# Side-chain substitutions in an antibody Fv directed at a probable thioesterase

The surface covered by the binder lay on a probable thioesterase from Bacteroidota. It comprised the exposed face of several strands, where hydrophobic and charged side chains were mixed, together with the polar loops beside them.

Target sequence: MKKSTYSFRVRYGETDKMGVVYHANYAQYLELGRTEWLRNIGFSYKWMEDNNIILPVINLNINYKKSAYYDDELCVVTKLKKLPTYRIEFYYEIRNNSGEILVTAETTLVFINNETKKLMKAPNYLLEKLKE

Starting Fv: VH: EVQLLESGGGLVQPGGSLRLSCAASGFTLSDYGMSWVRQAPGKGLEWVSAIYTPRGRTYYADSVKGRFTISRDNSKNTLYLQMNSLRAEDTAVYYCAKLQFGSGGFDFWGQGTLVTVSS VL: DIQMTQSPSSLSASVGDRVTITCRASQSIIFMFNWYQQKPGKAPKLLIYAADDLQSGVPSRFSGSGSGTDFTLTISSLQPEDFATYYCQQHYNSKTTFGQGTKVEIK

Predicted complex (target, then binder):
Amino acid sequence: MKKSTYSFRVRYGETDKMGVVYHANYAQYLELGRTEWLRNIGFSYKWMEDNNIILPVINLNINYKKSAYYDDELCVVTKLKKLPTYRIEFYYEIRNNSGEILVTAETTLVFINNETKKLMKAPNYLLEKLKE
Amino acid sequence: EVQLLESGGGLVQPGGSLRLSCAASGFTLSDYGMSWVRQAPGKGLEWVSAIYTPRGRTYYADSVKGRFTISRDNSKNTLYLQMNSLRAEDTAVYYCAKLQFGSGGFDFWGQGTLVTVSS
Amino acid sequence: DIQMTQSPSSLSASVGDRVTITCRASQSIIFMFNWYQQKPGKAPKLLIYAADDLQSGVPSRFSGSGSGTDFTLTISSLQPEDFATYYCQQHYNSKTTFGQGTKVEIK
Repeated sequence: MKKSTYSFRVRYGETDKMGVVYHANYAQYLELGRTEWLRNIGFSYKWMEDNNIILPVINLNINYKKSAYYDDELCVVTKLKKLPTYRIEFYYEIRNNSGEILVTAETTLVFINNETKKLMKAPNYLLEKLKE
Repeated sequence: EVQLLESGGGLVQPGGSLRLSCAASGFTLSDYGMSWVRQAPGKGLEWVSAIYTPRGRTYYADSVKGRFTISRDNSKNTLYLQMNSLRAEDTAVYYCAKLQFGSGGFDFWGQGTLVTVSS
Repeated sequence: DIQMTQSPSSLSASVGDRVTITCRASQSIIFMFNWYQQKPGKAPKLLIYAADDLQSGVPSRFSGSGSGTDFTLTISSLQPEDFATYYCQQHYNSKTTFGQGTKVEIK
């Protein structure tokens, strides 16, 4: 399945007083990766917003392996787990620039029609982009 | 342009010691994870050890833990493997390998240096 | 440690054949999985990283698939230069491991 890589630098506000990234901030790093993945395939959050689609997270699993610190340069790799149905599922890994694994993770999101508020299937537009 | 050159291999008796070196050029060694991977004659690949940045954390295969020490000298852009208490099963070609930026894949390898442990 | 089991240990094939090599991890490693090619007397060469991404300079007849525990390397149309030994590798934890290798020989 398609993958996207996004690099960023840990900011001071994301760390505790020892300079260690607070565990809750890894969820935001996953969101950075997922947002970039969606943008890269032409199915951005902006496009979904314009087309009355919302994509809430219904499950998040994070496995913390090693700490990251203030000013570390990290990358998040985001990969589609399988072809979407009513759900879209992602795998993630977060590494530092040297390739050391810090976090692995998974998310499950659902497609919701924002006008009807009902569950919907993955849009054909997305499925066609995944075949390219 | 990226090059890795291993040296320091040779013949050694069981219980002996050797220090392998891997001179890196075309990249800054301290920016990447580095590993030693070995291959016994006619056998498959076996990962031996890794060192990462910036925290300098090190990792070892169980078969060598407590006997081998990975290290680096950033001023010389050189990776090392200190091998102590050598055994016949440590006989192999030892490769130095570089991780891709932000990845678990070894994108560049040296040509290897042969270590022979025999009495 | 995570064990990587390759199948088959060797195979014979003709130029133009479709070749499939499998690798199974002893536990889920999601997509943290690579394939390497090694020719006699040479260092290994990275072919595929992240289970299905083709390394720069690798011909498109090579492809990878799988996630979790079961992974496959496919060569869609075997060429004379593809006769080599192939290794899988997991990098899910800080300790990496390789499969035992698969030798692809000319029939």

All structures and effects on binding described here were computed, and none was measured. Binder residues are prefixed HC (heavy chain) or LC (light chain) and numbered sequentially along each chain; unprefixed residues belong to the target.

At the outset, the LC lay over the strands around Lys3, Val77, Lys79, Tyr91, Glu93, Arg95 and Thr104. The HC engaged the loop from Asn97 to Glu100, along with Lys66, Ser67, Tyr69 and Asp72. Each mutant was made from, and compared with, the best design then available, termed the template.

## 1. LC His91Tyr

When LC His91Tyr was introduced, the predicted complex was tighter. The CDR-L3 histidine had hydrogen-bonded to Arg95, whereas the tyrosine bonded to Glu93 and rested against Ile101. Neighbouring LC Tyr92 also gained a hydrogen bond to Thr104. A larger ring with a hydroxyl at its tip probably suited a site where a carboxylate adjoined an aliphatic side chain. This mutant became the template.

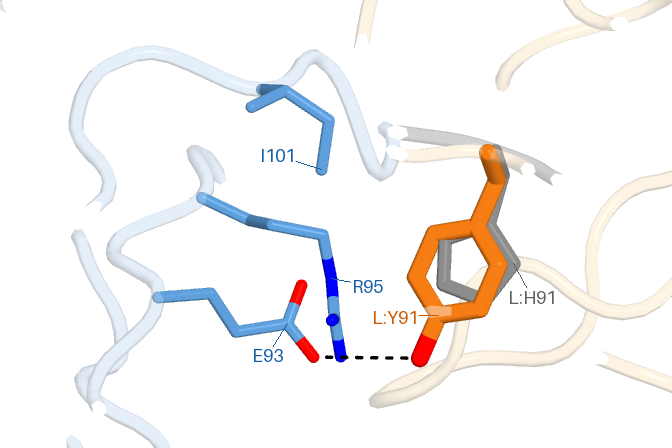
LC His91Tyr beside Glu93, Arg95 and Ile101, with the old side chain in gray, the new one in orange and target residues in blue. Only one of the repeated predictions is pictured each time, with dashes for its possible hydrogen bonds; the description keeps to bonds found in a majority of the models.

## 2. HC Pro54Tyr

The binder bearing HC Pro54Tyr was predicted to underperform the template by a wide margin. The CDR-H2 proline had only grazed Asp72 and Asn96. Tyrosine lay against Tyr69 and hydrogen-bonded to Asp72, and LC Tyr91 gained contact with Arg95. However, HC Arg55 lost its salt bridge to Asp72, and HC Thr53 its backbone bonds to Asn96 and Ser98. The bulky ring appeared to compete with the arginine for its partners, and it was rejected.

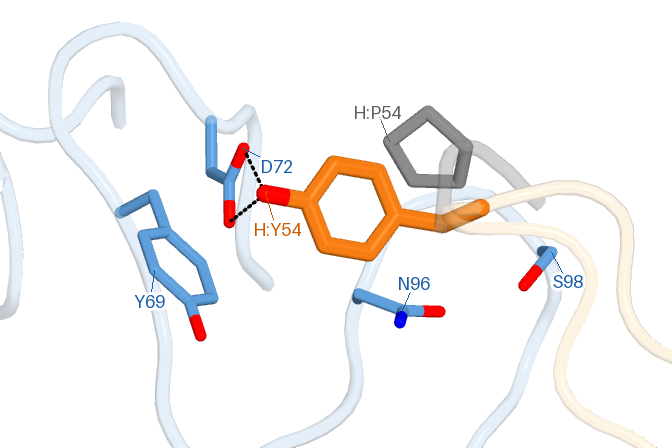
HC Pro54Tyr with Tyr69, Asp72, Asn96 and Ser98.

## 3. HC Arg55Ser

For HC Arg55Ser, computed binding was weaker than that of the template. This CDR-H2 arginine had lain along Tyr69 while pairing with Asp72. Serine, short and neutral, instead hydrogen-bonded to Glu100, and the backbone bond from HC Thr53 to Asn96 disappeared. The new bond presumably could not replace both the charge pair and the aromatic contact, and arginine was retained.

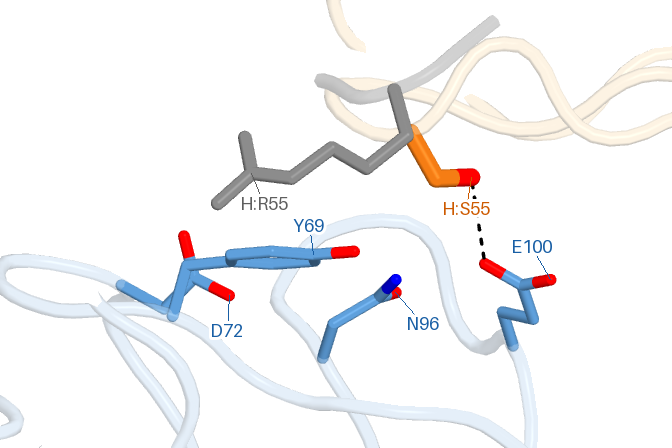
HC Arg55Ser with Tyr69, Asp72, Asn96 and Glu100.

## 4. HC Pro54Ala

With HC Pro54Ala, the modelled complex was about as tight as before. Alanine made firmer contact with Asn96 than proline had, and its backbone bonded to Ser98, while HC Thr53 lost its bonds to both residues. Because those losses also occurred with tyrosine, the earlier penalty more plausibly arose from bulk and the broken Asp72 salt bridge. The template kept its proline.

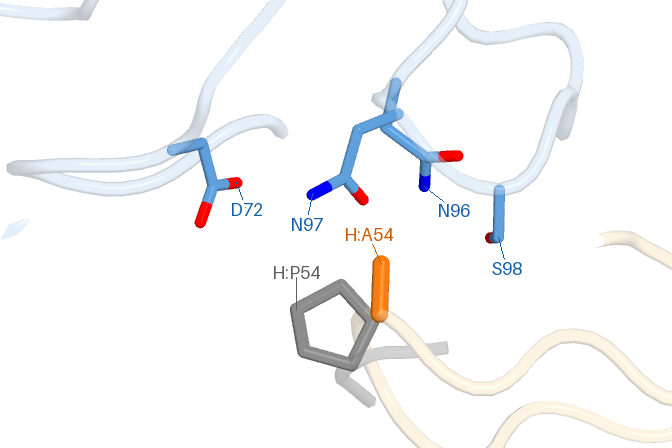
HC Pro54Ala with Asp72, Asn96, Asn97 and Ser98.

## 5. LC Ala50Val

The LC Ala50Val mutant fell short of the template in predicted binding. In CDR-L2, valine preserved the alanine's backbone hydrogen bond to Lys79 and added contact with Lys3. These contacts did not explain the decline, although a branched side chain may have fitted poorly near the lysines. The mutation was discarded.

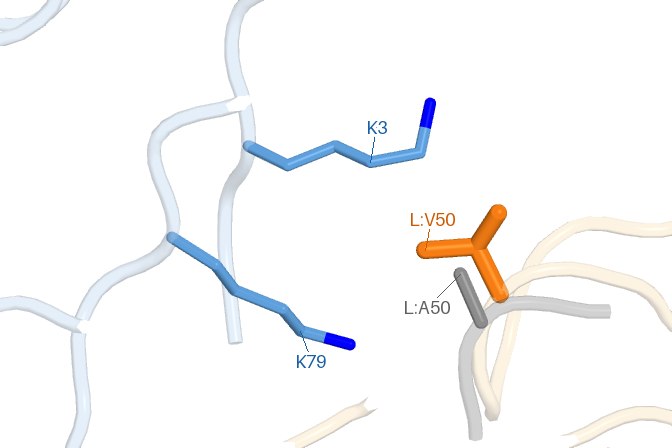
LC Ala50Val with Lys3 and Lys79.

## 6. LC Ile30Met

Binding of the LC Ile30Met mutant was computed to be stronger than that of the template. In the template, this CDR-L1 isoleucine had rested on Tyr91; methionine kept that contact and also reached Thr104. Its longer, unbranched side chain probably followed the strand surface more closely. The mutation was carried forward.

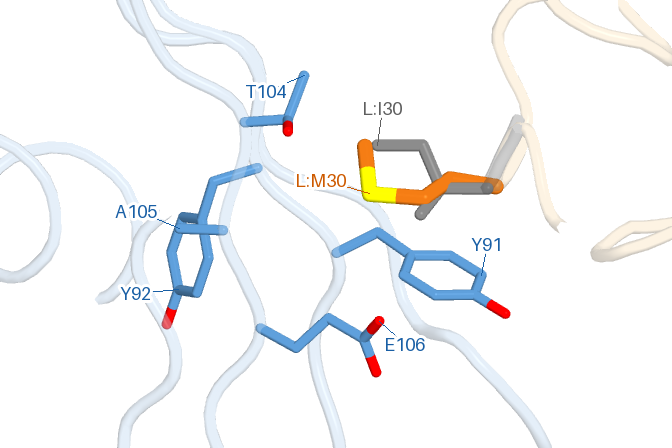
LC Ile30Met with Tyr91, Tyr92, Thr104, Ala105 and Glu106 of the target.

## 7. HC Asp31Asn

Introducing HC Asp31Asn left the predicted complex essentially unchanged in strength. Both side chains at this CDR-H1 position made only marginal contact with Asn97 and Ser98, so the charge seemingly mattered little at the rim of the interface. The aspartate stayed.

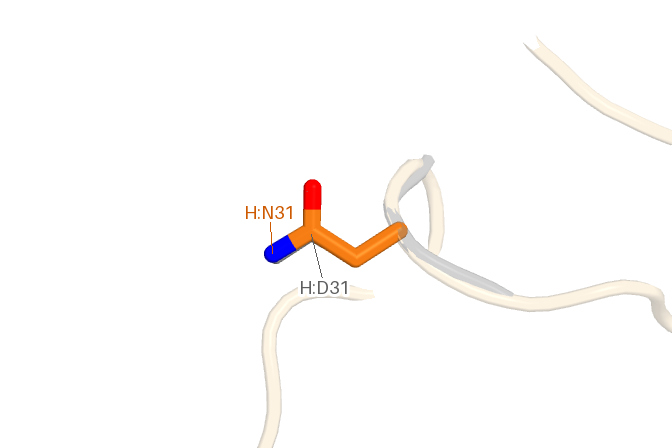
HC Asp31Asn, with no target residue near enough to be drawn.

## 8. HC Gly33Pro

The binder carrying HC Gly33Pro performed far below the template in the prediction. This CDR-H1 glycine had formed a backbone-to-backbone hydrogen bond with Ser98, whereas proline merely brushed Ser98 and Gly99. The binder shifted on the target, parting HC Thr53 from Asn96 and HC Arg57 from Lys66 and Ser67. Proline lacks an amide hydrogen and restricts the backbone, either of which could have prevented close approach to the loop. Glycine was kept.

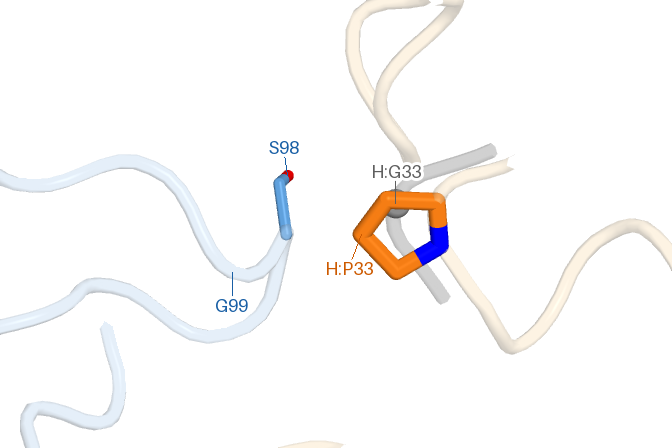
HC Gly33Pro with Ser98 and Gly99.

## 9. LC Tyr92Asn

For LC Tyr92Asn, predicted binding was on par with that of the template. The CDR-L3 tyrosine had contacted Lys65 and Thr104 and hydrogen-bonded to the latter. Asparagine exchanged these interactions for a hydrogen bond to Lys65, apparently an even trade, which suggested that the ring was dispensable. The template was unchanged.

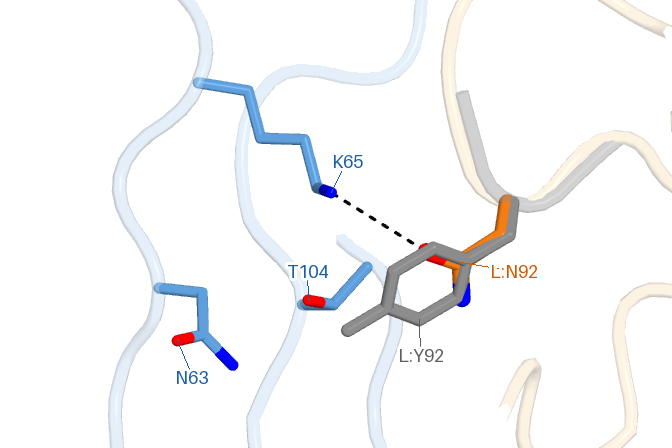
LC Tyr92Asn with Asn63, Lys65 and Thr104.

## 10. HC Tyr59Leu + LC Ser94Arg

When HC Tyr59Leu + LC Ser94Arg were introduced together, the modelled complex was weaker. The CDR-H2 tyrosine had lain against Lys66 and Glu100 and hydrogen-bonded to the glutamate; leucine made no stable contact. In CDR-L3, serine had scarcely reached Glu100 and Ile101, while arginine formed a salt bridge with Glu100 but pressed against the like-charged Lys66.

Elsewhere, LC Tyr91 gained contact with Arg95, HC Ser103 lost its backbone bond to that residue, and HC Arg57 no longer rested on Glu100. Loss of the ring, charge repulsion or both could have been responsible, and neither mutation was adopted.

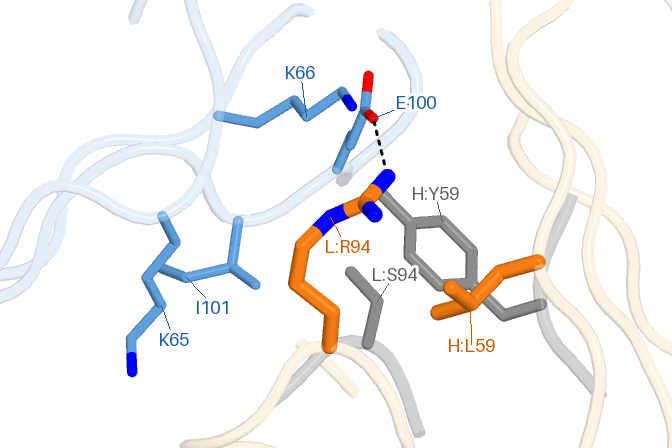
LC Ser94Arg + HC Tyr59Leu with Lys65, Lys66, Glu100 and Ile101.

## 11. HC Gly104Val + LC Ser94Asn

The binder bearing HC Gly104Val + LC Ser94Asn was predicted to outperform the template. In CDR-H3, valine settled against Arg95, which glycine had hardly reached. In CDR-L3, asparagine replaced the serine's glancing contacts by lying against Ile101 and hydrogen-bonding to its backbone. HC Ser103 again lost its bond to Arg95. Both side chains plausibly filled loose parts of the interface without adding charge, but their contributions could not be separated. Both entered the template.

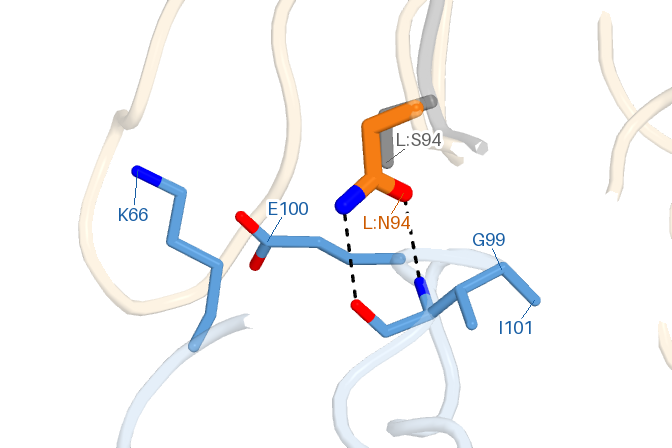
LC Ser94Asn with Lys66, Gly99, Glu100 and Ile101.

## 12. LC Phe31Leu

The computed binding of LC Phe31Leu was much weaker than that of the template. The CDR-L1 phenylalanine had spanned Val77, Lys79 and Tyr91, of which leucine retained only Lys79. New contacts of LC Met30 with Tyr92 and of LC Tyr91 with Ile101 did not compensate. The patch seemed to require a broad, flat ring, beyond hydrophobicity alone, and phenylalanine was retained.

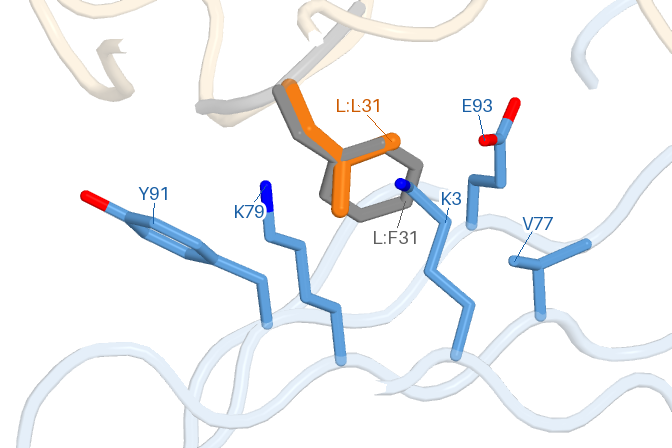
LC Phe31Leu with Lys3, Val77, Lys79, Tyr91 and Glu93 of the target.

## 13. HC Arg57Pro

With HC Arg57Pro, the complex was predicted to be far weaker. This CDR-H2 arginine had lain against Lys66, hydrogen-bonded to the Ser67 backbone and formed a salt bridge with Glu100. The mutant could not be placed reliably on the target, so its contacts were unknown. Proline may have both removed a link between the target's loops and distorted CDR-H2. It was rejected.

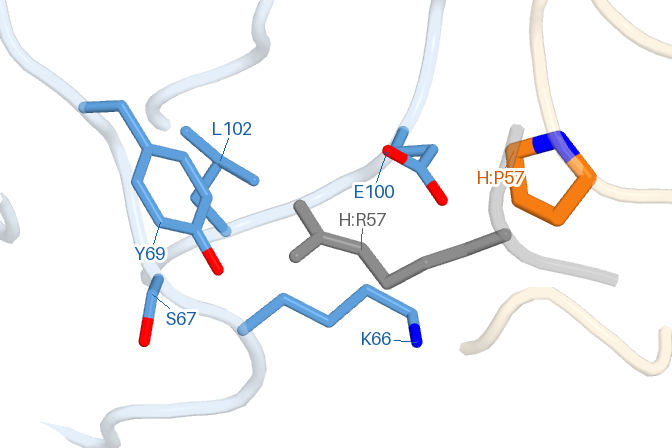
HC Arg57Pro with Lys66, Ser67, Tyr69, Glu100 and Leu102.

## 14. HC Thr53Ala + HC Phe101Trp

The binder carrying HC Thr53Ala + HC Phe101Trp performed much like the template in the model. In CDR-H2, alanine maintained the bonds to Asn96 and Ser98, consistent with their being made by the backbone. In CDR-H3, tryptophan rested on Asn97 as phenylalanine had, without finding another partner. The pair was not carried forward.

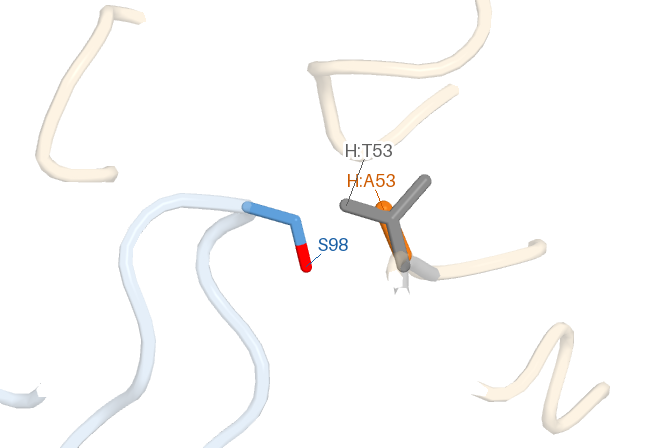
HC Thr53Ala with Ser98.

## The final design and the preferences of the target

The best design was mutant 11, containing HC Gly104Val + LC Ile30Met + LC His91Tyr + LC Ser94Asn. Its interface was modelled with confidence, and its predicted binding far exceeded that of the starting Fv.

Final Fv: VH: EVQLLESGGGLVQPGGSLRLSCAASGFTLSDYGMSWVRQAPGKGLEWVSAIYTPRGRTYYADSVKGRFTISRDNSKNTLYLQMNSLRAEDTAVYYCAKLQFGSVGFDFWGQGTLVTVSS VL: DIQMTQSPSSLSASVGDRVTITCRASQSIMFMFNWYQQKPGKAPKLLIYAADDLQSGVPSRFSGSGSGTDFTLTISSLQPEDFATYYCQQYYNNKTTFGQGTKVEIK

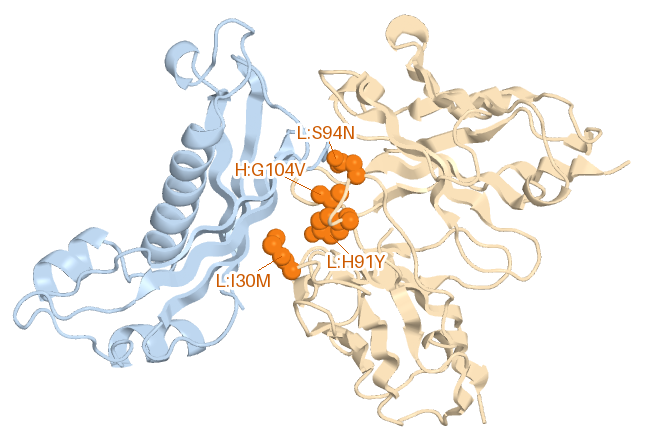
The final complex, with the target in pale blue, the binder in pale orange and side chains differing from the start as orange spheres.

On the strands, the predictions favored an aromatic ring at LC 31 over Val77, Lys79 and Tyr91, and a flexible hydrophobic residue at LC 30 reaching Thr104. Tyrosine was preferred to histidine at LC 91, although it was not among the principal contacts of the final model. Valine at HC 104 against Arg95 and asparagine at LC 94 against Ile101 were favored as a pair. LC Asp52 and LC Asp53 paired with Lys79 and Lys3, respectively, but were never varied.

At the loops, the predictions favored glycine at HC 33 beside Ser98 and arginines at HC 55 and HC 57 facing Asp72 and Glu100. HC 31 and LC 92 tolerated asparagine, as did HC 53 and HC 101 their joint substitution. The predictions argued against proline at HC 33 or HC 57, a bulky residue at HC 54, valine at LC 50, leucine at LC 31, and replacing HC Tyr59 with leucine while placing arginine at LC 94, next to Lys66.